Designing a minibinder against a RimJ/RimL family N-acetyltransferase

The starting design is a helical minibinder of 65 residues that sits across helices, loops and strands of its target, a protein N-acetyltransferase of the RimJ/RimL family. Every structure and outcome here comes from computer prediction, with nothing measured in a lab.

Starting design: MREIKREFDKLSDRDRTAIKRALYSGLGPDRASARAASRLFKAFSGVDVSADDMEDFYLIGMPFS

Target: MAQLDLPFTRARSERILLRKAVSVDLDAYVEMSADPEVRRYLGSPVSAQRLRARIEARGIASVTEDPGAFVITEPSTGQLIGTLMLERRSVHRRGHVEPDADELEVSYLLRRRSWGQGLATEAVSLLLRTAAAHLPDQTVLAVTQSSNLPSLALAQRIGFAYAATFTEFDAEQWLGAGQLHSLGGISKS

This is the structural model for those sequences.
């Protein structure tokens, strides 16, 4: 029910610019989102042709319409690296650790060509650091299929600790949790 | 699509799974599968969602699932 409002639409690190999607992102976004290897742990196949048609009908801005949604881009070239989202996990779904079920959740996808370079870690850390500067400390969740070992390793590398497993969409899910200010690197130095 | 996501999330995991299966009966979303998913969504939630909006919800509104 509660909608997450973030007071920023851009954030930048050494290799990453988070921003809203624009028309030059369309080809790469479709290629990423329909890539079978990218979708290996995300349910059913997606037709690139159908996805493009529906995005064109609604406009590319629709893919980052939610306040917590961003494309991940390379600052020097403007090239798309991936997409990510920070949002409230619905109280009606499984996978909560707090009694009031009001945790944040982070999700991401990267283009296959951008894998293996630490870019997902940098992008997620940038998002959480930027959010931590504007939000009180609170629980953040990461959810991925238990069989998605690269995603589990990344979540643990960022600082998410195992909290539970549960079934959703007929697959076992790994639930990780951490505190926003810890994950974002807010410290008492 | 935010409204559709809100009503979808209120469903049980079983019913959400059934809707996703209807969308992908076969080789991925098409018009017929979107219409079938829309019928299930109406049956489970009581909310009318067009076949186009059902397809857009899945293709655009749920990129991480």

The binder's fourth helix turns acidic side chains toward target Arg50, Arg54 and Arg58, while its Leu59 and Ile60 meet nearby nonpolar residues. Its second helix lies along target Glu168, Phe169 and Asp170, and its first reaches target Asp66 and the loop around Arg93. In the binder's tail, Phe64 rests on the target strands carrying Thr83 to Met85 and Ser107 to Leu109. Each candidate is made from the best design so far, called the template, and compared with it.

Candidate 1. What is the predicted binding outcome of Ser65Trp?

Result: No meaningful shift. The binder's terminal serine only grazes target Arg39, Leu42 and Phe169. Tryptophan settles against Phe169, but this aromatic contact brings no clear benefit, and the template keeps serine.

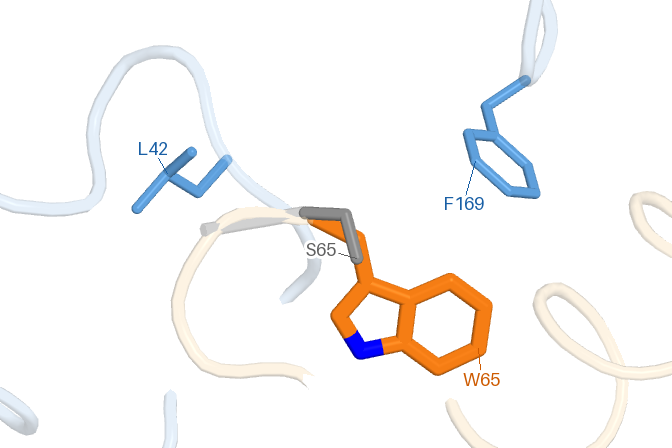
Ser65Trp beside target Leu42 and Phe169, with the old side chain gray, the new one orange and target residues blue. The close-ups each come from a single predicted structure, whose polar contacts are dashed; the text follows the consensus of the predictions, so the two can differ.

Candidate 2. How does Phe64Tyr alter the modelled interaction with the target?

Result: The interaction is enhanced. Tyrosine preserves the ring's packing against target Thr83, Leu84, Met85, Ser107, Tyr108 and Leu109, and adds hydrogen bonds to Thr83 and the backbone of Leu84. The gain probably comes from a hydroxyl finding polar partners where the ring already fits. Binder Gly28 also gains a backbone hydrogen bond with target Pro45. This candidate becomes the template.

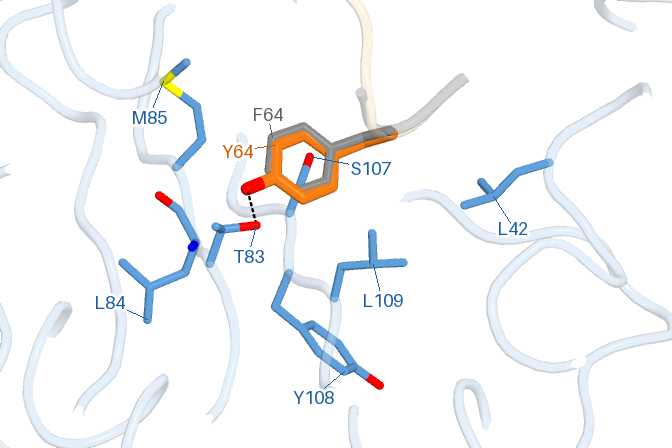
Phe64Tyr among target Thr83, Leu84, Met85, Ser107, Tyr108 and Leu109.

Candidate 3. How do Arg2Ser and Lys5Phe together look for binding?

Result: Very poor; predicted binding deteriorates sharply. Binder Arg2 forms a salt bridge with target Asp66 and touches Gln3, whereas serine offers just a hydrogen bond to Asp66. Phenylalanine removes the positive charge of binder Lys5 from beside target Arg93 but finds no stable partner. Elsewhere, binder Asp53 loses its salt bridge to target Arg58. Weaker charge pairing may explain the drop, though neither replacement can be blamed alone. Both are discarded.

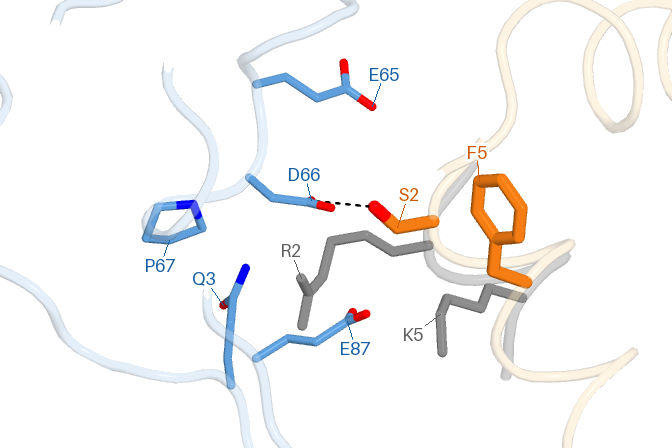
Arg2Ser and Lys5Phe near target Gln3, Asp66 and Glu87.

Candidate 4. For the variant with Met1Leu, Asp9Phe, Leu27Gly and Gly28Ser, in which direction, if any, does binding move?

Result: Upward: computed binding improves. Binder Ser28 trades glycine's backbone hydrogen bond with target Pro45 for one to the backbone of Ser47, and lies against Val46 and Ser47. Binder Gly27, like the leucine before it, makes little contact. Binder Leu1 keeps the contact with target Arg58, and Phe9 those with target Ser90 and Arg93, while binder Lys5 gains a salt bridge to target Glu87. A better seated loop is a plausible cause, but the credit cannot be divided. All four replacements enter the template.

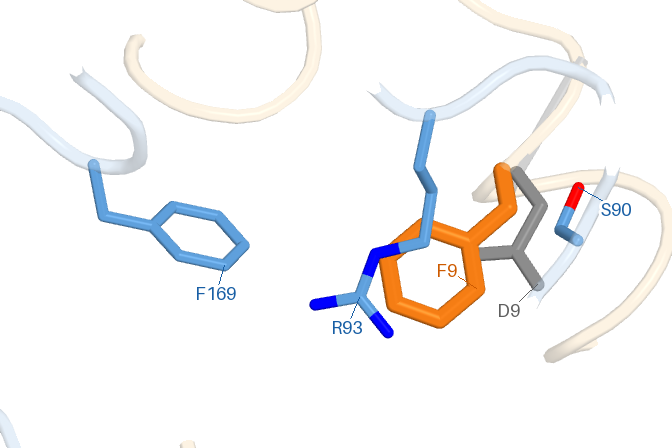
Asp9Phe with target Ser90, Arg93 and Phe169.

Candidate 5. Might the variant with Lys10Gln and Tyr24Met be expected to bind more poorly?

Result: No; binding should be similar. Glutamine touches target His92 as lysine does, and methionine keeps tyrosine's contact with target Ser44 while also reaching Gly43. These loop contacts seem to tolerate different chemistry. The template is unchanged.

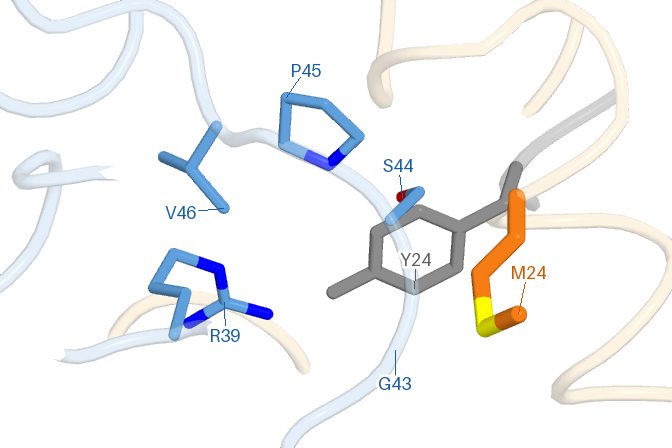
Tyr24Met beside target Gly43, Ser44 and Pro45.

Candidate 6. Do Arg2Phe and Tyr64Glu make the binder bind better?

Result: No, it is predicted to bind worse. Glutamate gives up tyrosine's packing and hydrogen bonds on the target strands and touches target Leu42 instead. A charged group is probably a poor substitute for a ring on that partly nonpolar surface. Binder Phe2 meets target Met1, Ala2 and Gln3 but cannot keep the salt bridge to Asp66. Either loss could matter, and neither replacement is kept.

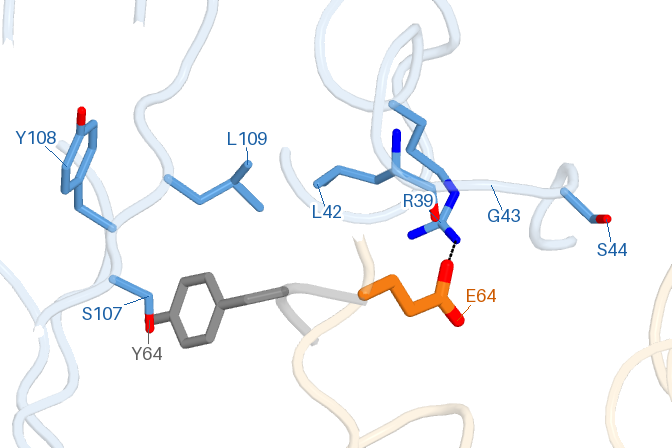
Tyr64Glu with target Leu42, Ser107, Tyr108 and Leu109.

Candidate 7. What is the computed binding outcome of Phe8Tyr?

Result: No appreciable change. Either ring rests against target Phe169. Unlike the hydroxyl at binder position 64, this one makes no hydrogen bond to the target, which may be why the same chemical change earns nothing here. The template retains Phe8.

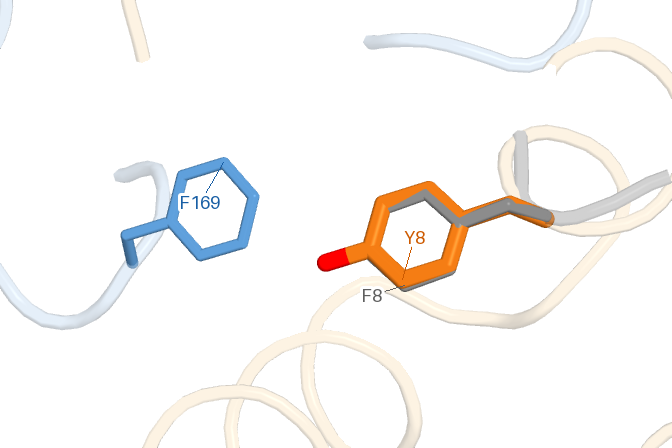
Phe8Tyr next to target Phe169.

Candidate 8. How does Leu59Trp alter the interaction between binder and target?

Result: The predicted interaction is diminished. Tryptophan touches target Val46 and Leu51 just as leucine does, but neighbouring binder Ile60 loses contact with target Arg54 and Arg58, and binder Ser28 with target Val46. Although new contacts appear elsewhere, the bulky ring may keep the fourth helix from seating closely. Leucine stays in the template.

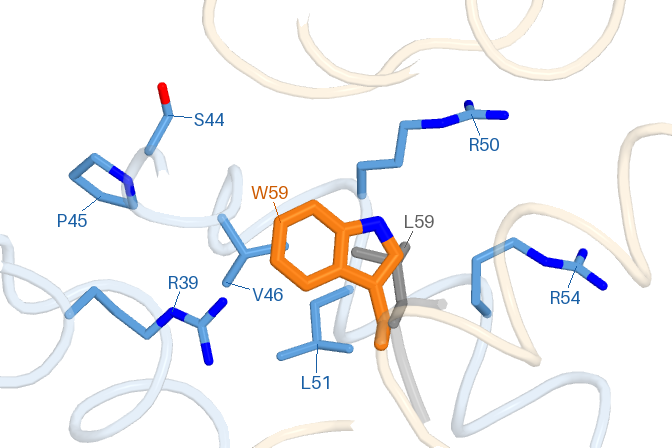
Leu59Trp near target Val46, Leu51 and Arg54.

Candidate 9. How does the pairing of Asp30Tyr and Asp52Trp look for binding?

Result: Poor; modelled binding falls a long way. Binder Asp52 forms a salt bridge with target Arg54, while tryptophan only brushes Arg54 and Arg58. Binder Asp30 is at the edge of contact with target Arg50, and tyrosine there has no lasting partner. The binder also shifts on the target, and its Ser28 loses the hydrogen bond to target Ser47. Removing negative charge beside an arginine-rich helix is a likely cause, though the replacements are not separated. The template stands.

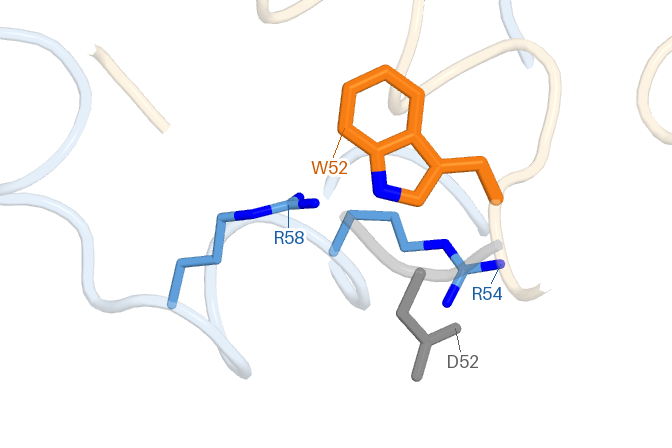
Asp52Trp with target Arg54 and Arg58.

Candidate 10. With Tyr24Phe and Arg31Pro, what is the direction of any change in binding?

Result: Upward, with stronger binding predicted. Binder Phe24 keeps the contact with target Ser44 without a hydroxyl. At the start of the binder's third helix, Arg31 scarcely reaches target Arg50, whereas proline sits against it, and binder Asp52 gains a salt bridge to that same arginine. Removing a positive charge may help Arg50 pair with the binder's acids, but the effect of proline is not isolated. Both replacements join the template.

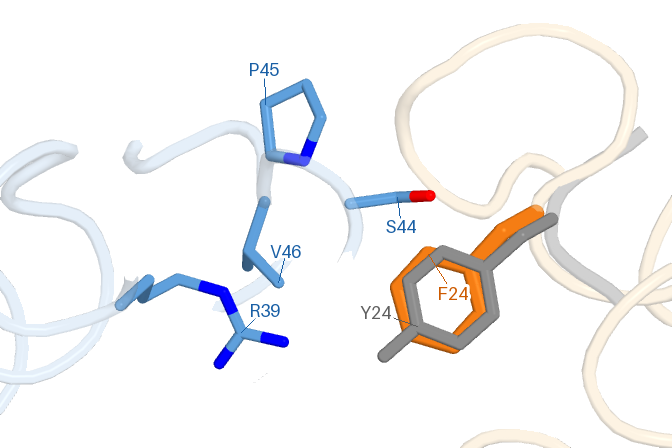
Tyr24Phe near target Arg39, Ser44, Pro45 and Val46.

Candidate 11. Might a variant combining Arg2Gln, Ser28Ile, Asp30Tyr and Tyr64Trp bind more poorly?

Result: Yes, much poorer binding is expected. Binder Trp64 leaves the target strands for Phe169, perhaps because it is too large for tyrosine's site. Binder Ile28 loses serine's hold on target Val46 and Ser47, and binder Gln2 makes a hydrogen bond to target Asp66 in place of a salt bridge. Binder Tyr30 does gain contact with target Arg50. With several anchors disturbed at once, no single cause can be assigned, and nothing is carried forward.

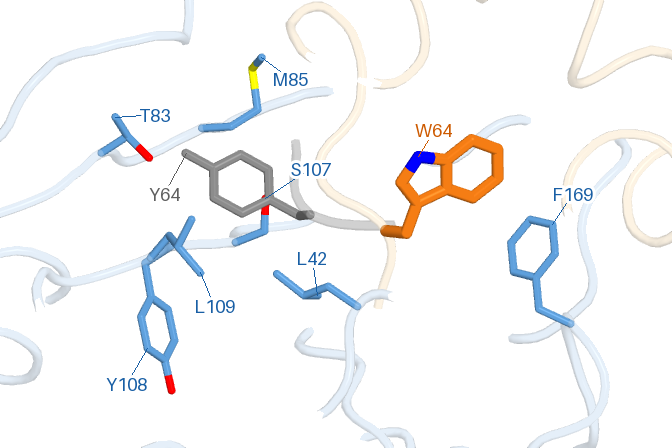
Tyr64Trp with target Thr83, Met85, Tyr108 and Phe169.

Candidate 12. Do Asp13Arg, Glu55Gln, Leu59Tyr and Ile60Tyr together strengthen binding?

Result: No, predicted binding is far worse. The binder cannot be placed reliably, so its new contacts are unknown. In the template, Asp13 hydrogen bonds to the backbone of target Phe169, and Glu55 pairs with target Arg50. Binder Leu59 touches target Leu51, and binder Ile60 nestles among target Ile55, Arg58, Ser62 and Val63. Lost polar contacts and crowding by the tyrosines are both possible explanations. The candidate is set aside.

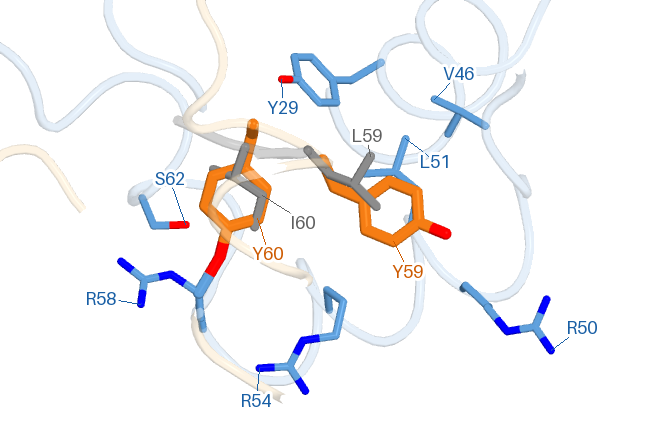
Ile60Tyr and Leu59Tyr with target Leu51, Arg54, Arg58 and Ser62.

Candidate 13. What binding outcome is expected from Ala43Glu?

Result: No real shift. Neither alanine nor glutamate at this site in the binder's third helix keeps contact with the target, so the added charge has no evident partner. The template keeps alanine.

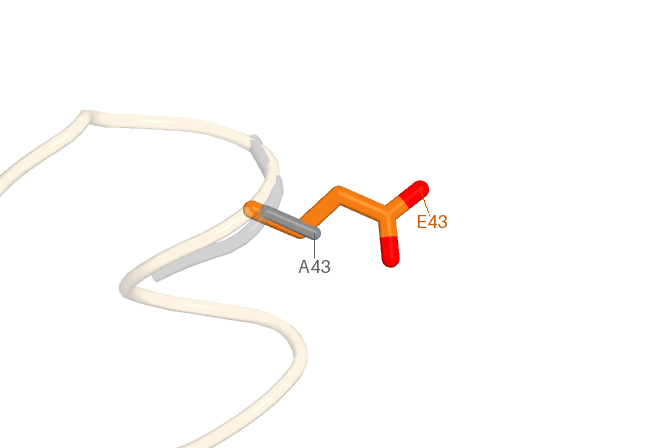
Ala43Glu, with no target residue near enough to draw.

Candidate 14. What does Arg21Lys do to the modelled interaction?

Result: It leaves the interaction essentially unaltered. Both side chains form a salt bridge with target Asp170, suggesting that either positive group serves. Arginine remains in the template.

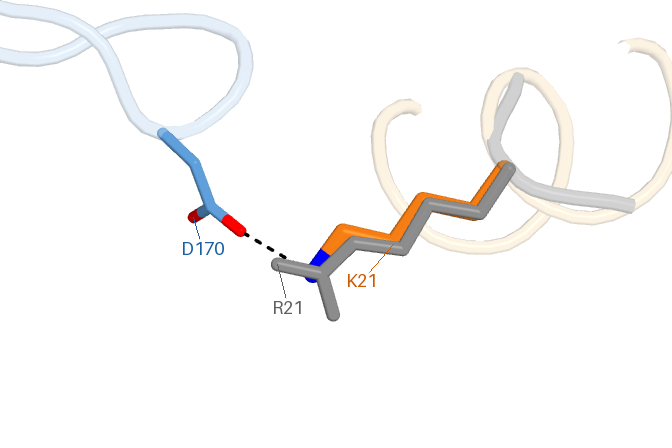
Arg21Lys beside target Asp170.

Candidate 15. How do Leu11Ile and Asp30Asn look for binding?

Result: Unremarkable, with predicted binding about the same. Binder position 11 has no persistent target contact in either form, and Asn30, like aspartate, only skims target Arg50. Binder Asp52 loses its salt bridge to Arg50 at no clear cost, so neither that bridge nor the charge at binder position 30 seems essential. The replacements are not adopted.

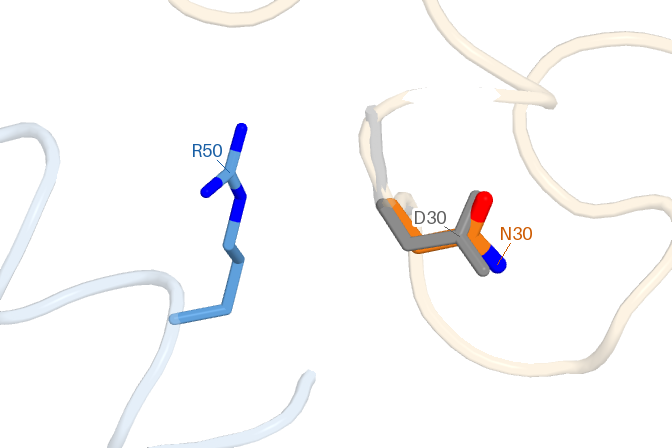
Asp30Asn near target Arg50.

Candidate 16. For Lys42Leu, which way, if any, does computed binding move?

Result: Neither way to any real degree. This position in the binder's third helix does not engage the target as lysine or as leucine. A new contact between binder Arg6 and target Met1 makes no evident difference, and the template is retained.

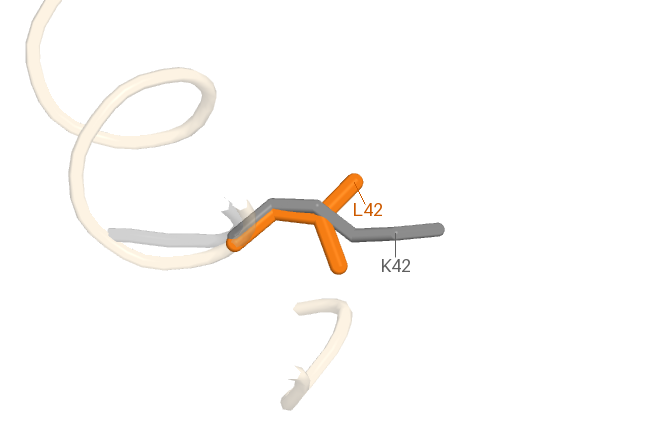
Lys42Leu, with no target residue within drawing range.

The best design overall is candidate 10, which carries Met1Leu, Asp9Phe, Tyr24Phe, Leu27Gly, Gly28Ser, Arg31Pro and Phe64Tyr. It is predicted to bind far better than the starting design, and its interface is modelled with confidence.

Final design: LREIKREFFKLSDRDRTAIKRALFSGGSPDPASARAASRLFKAFSGVDVSADDMEDFYLIGMPYS

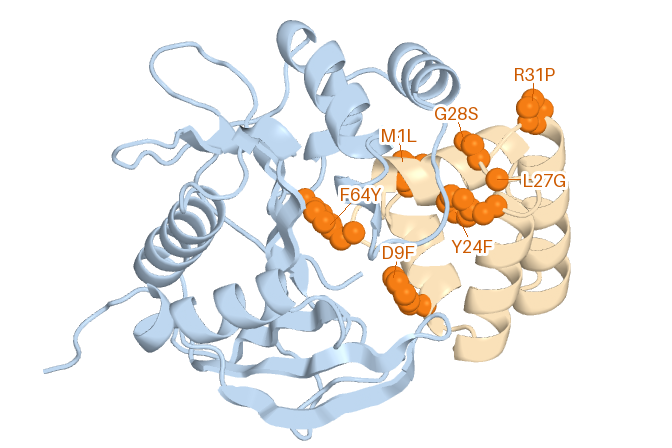
The whole final complex, with the target pale blue, the binder pale orange and side chains that differ from the start as orange spheres.

Against this target, the predictions favor tyrosine at binder position 64, where a ring covers the target strands and a hydroxyl can reach Thr83 and the Leu84 backbone. This is the only gain traced to a single replacement. They also favor an acidic fourth helix, with binder Asp52, Asp53, Glu55 and Asp56 facing target Arg50, Arg54 and Arg58, and medium aliphatic side chains at binder positions 59 and 60.

Around that core, the best modelled binder pairs its positive residues at 2, 5, 16 and 21 with target Asp66, Glu87, Glu168 and Asp170, respectively, and lysine serves as well as arginine at 21. Binder Ser28 and Pro31 add contacts near target Ser47 and Arg50, although each is supported only as part of a group. Binder positions 8, 10, 11, 24, 42 and 43 tolerate the replacements tried.

The predictions argue against tryptophan at binder position 59. With less certainty, since the evidence comes from combined replacements, they also disfavor glutamate or tryptophan at 64, giving up Arg2 or Ser28, and exchanging the fourth helix's acids or aliphatic residues for large aromatic rings.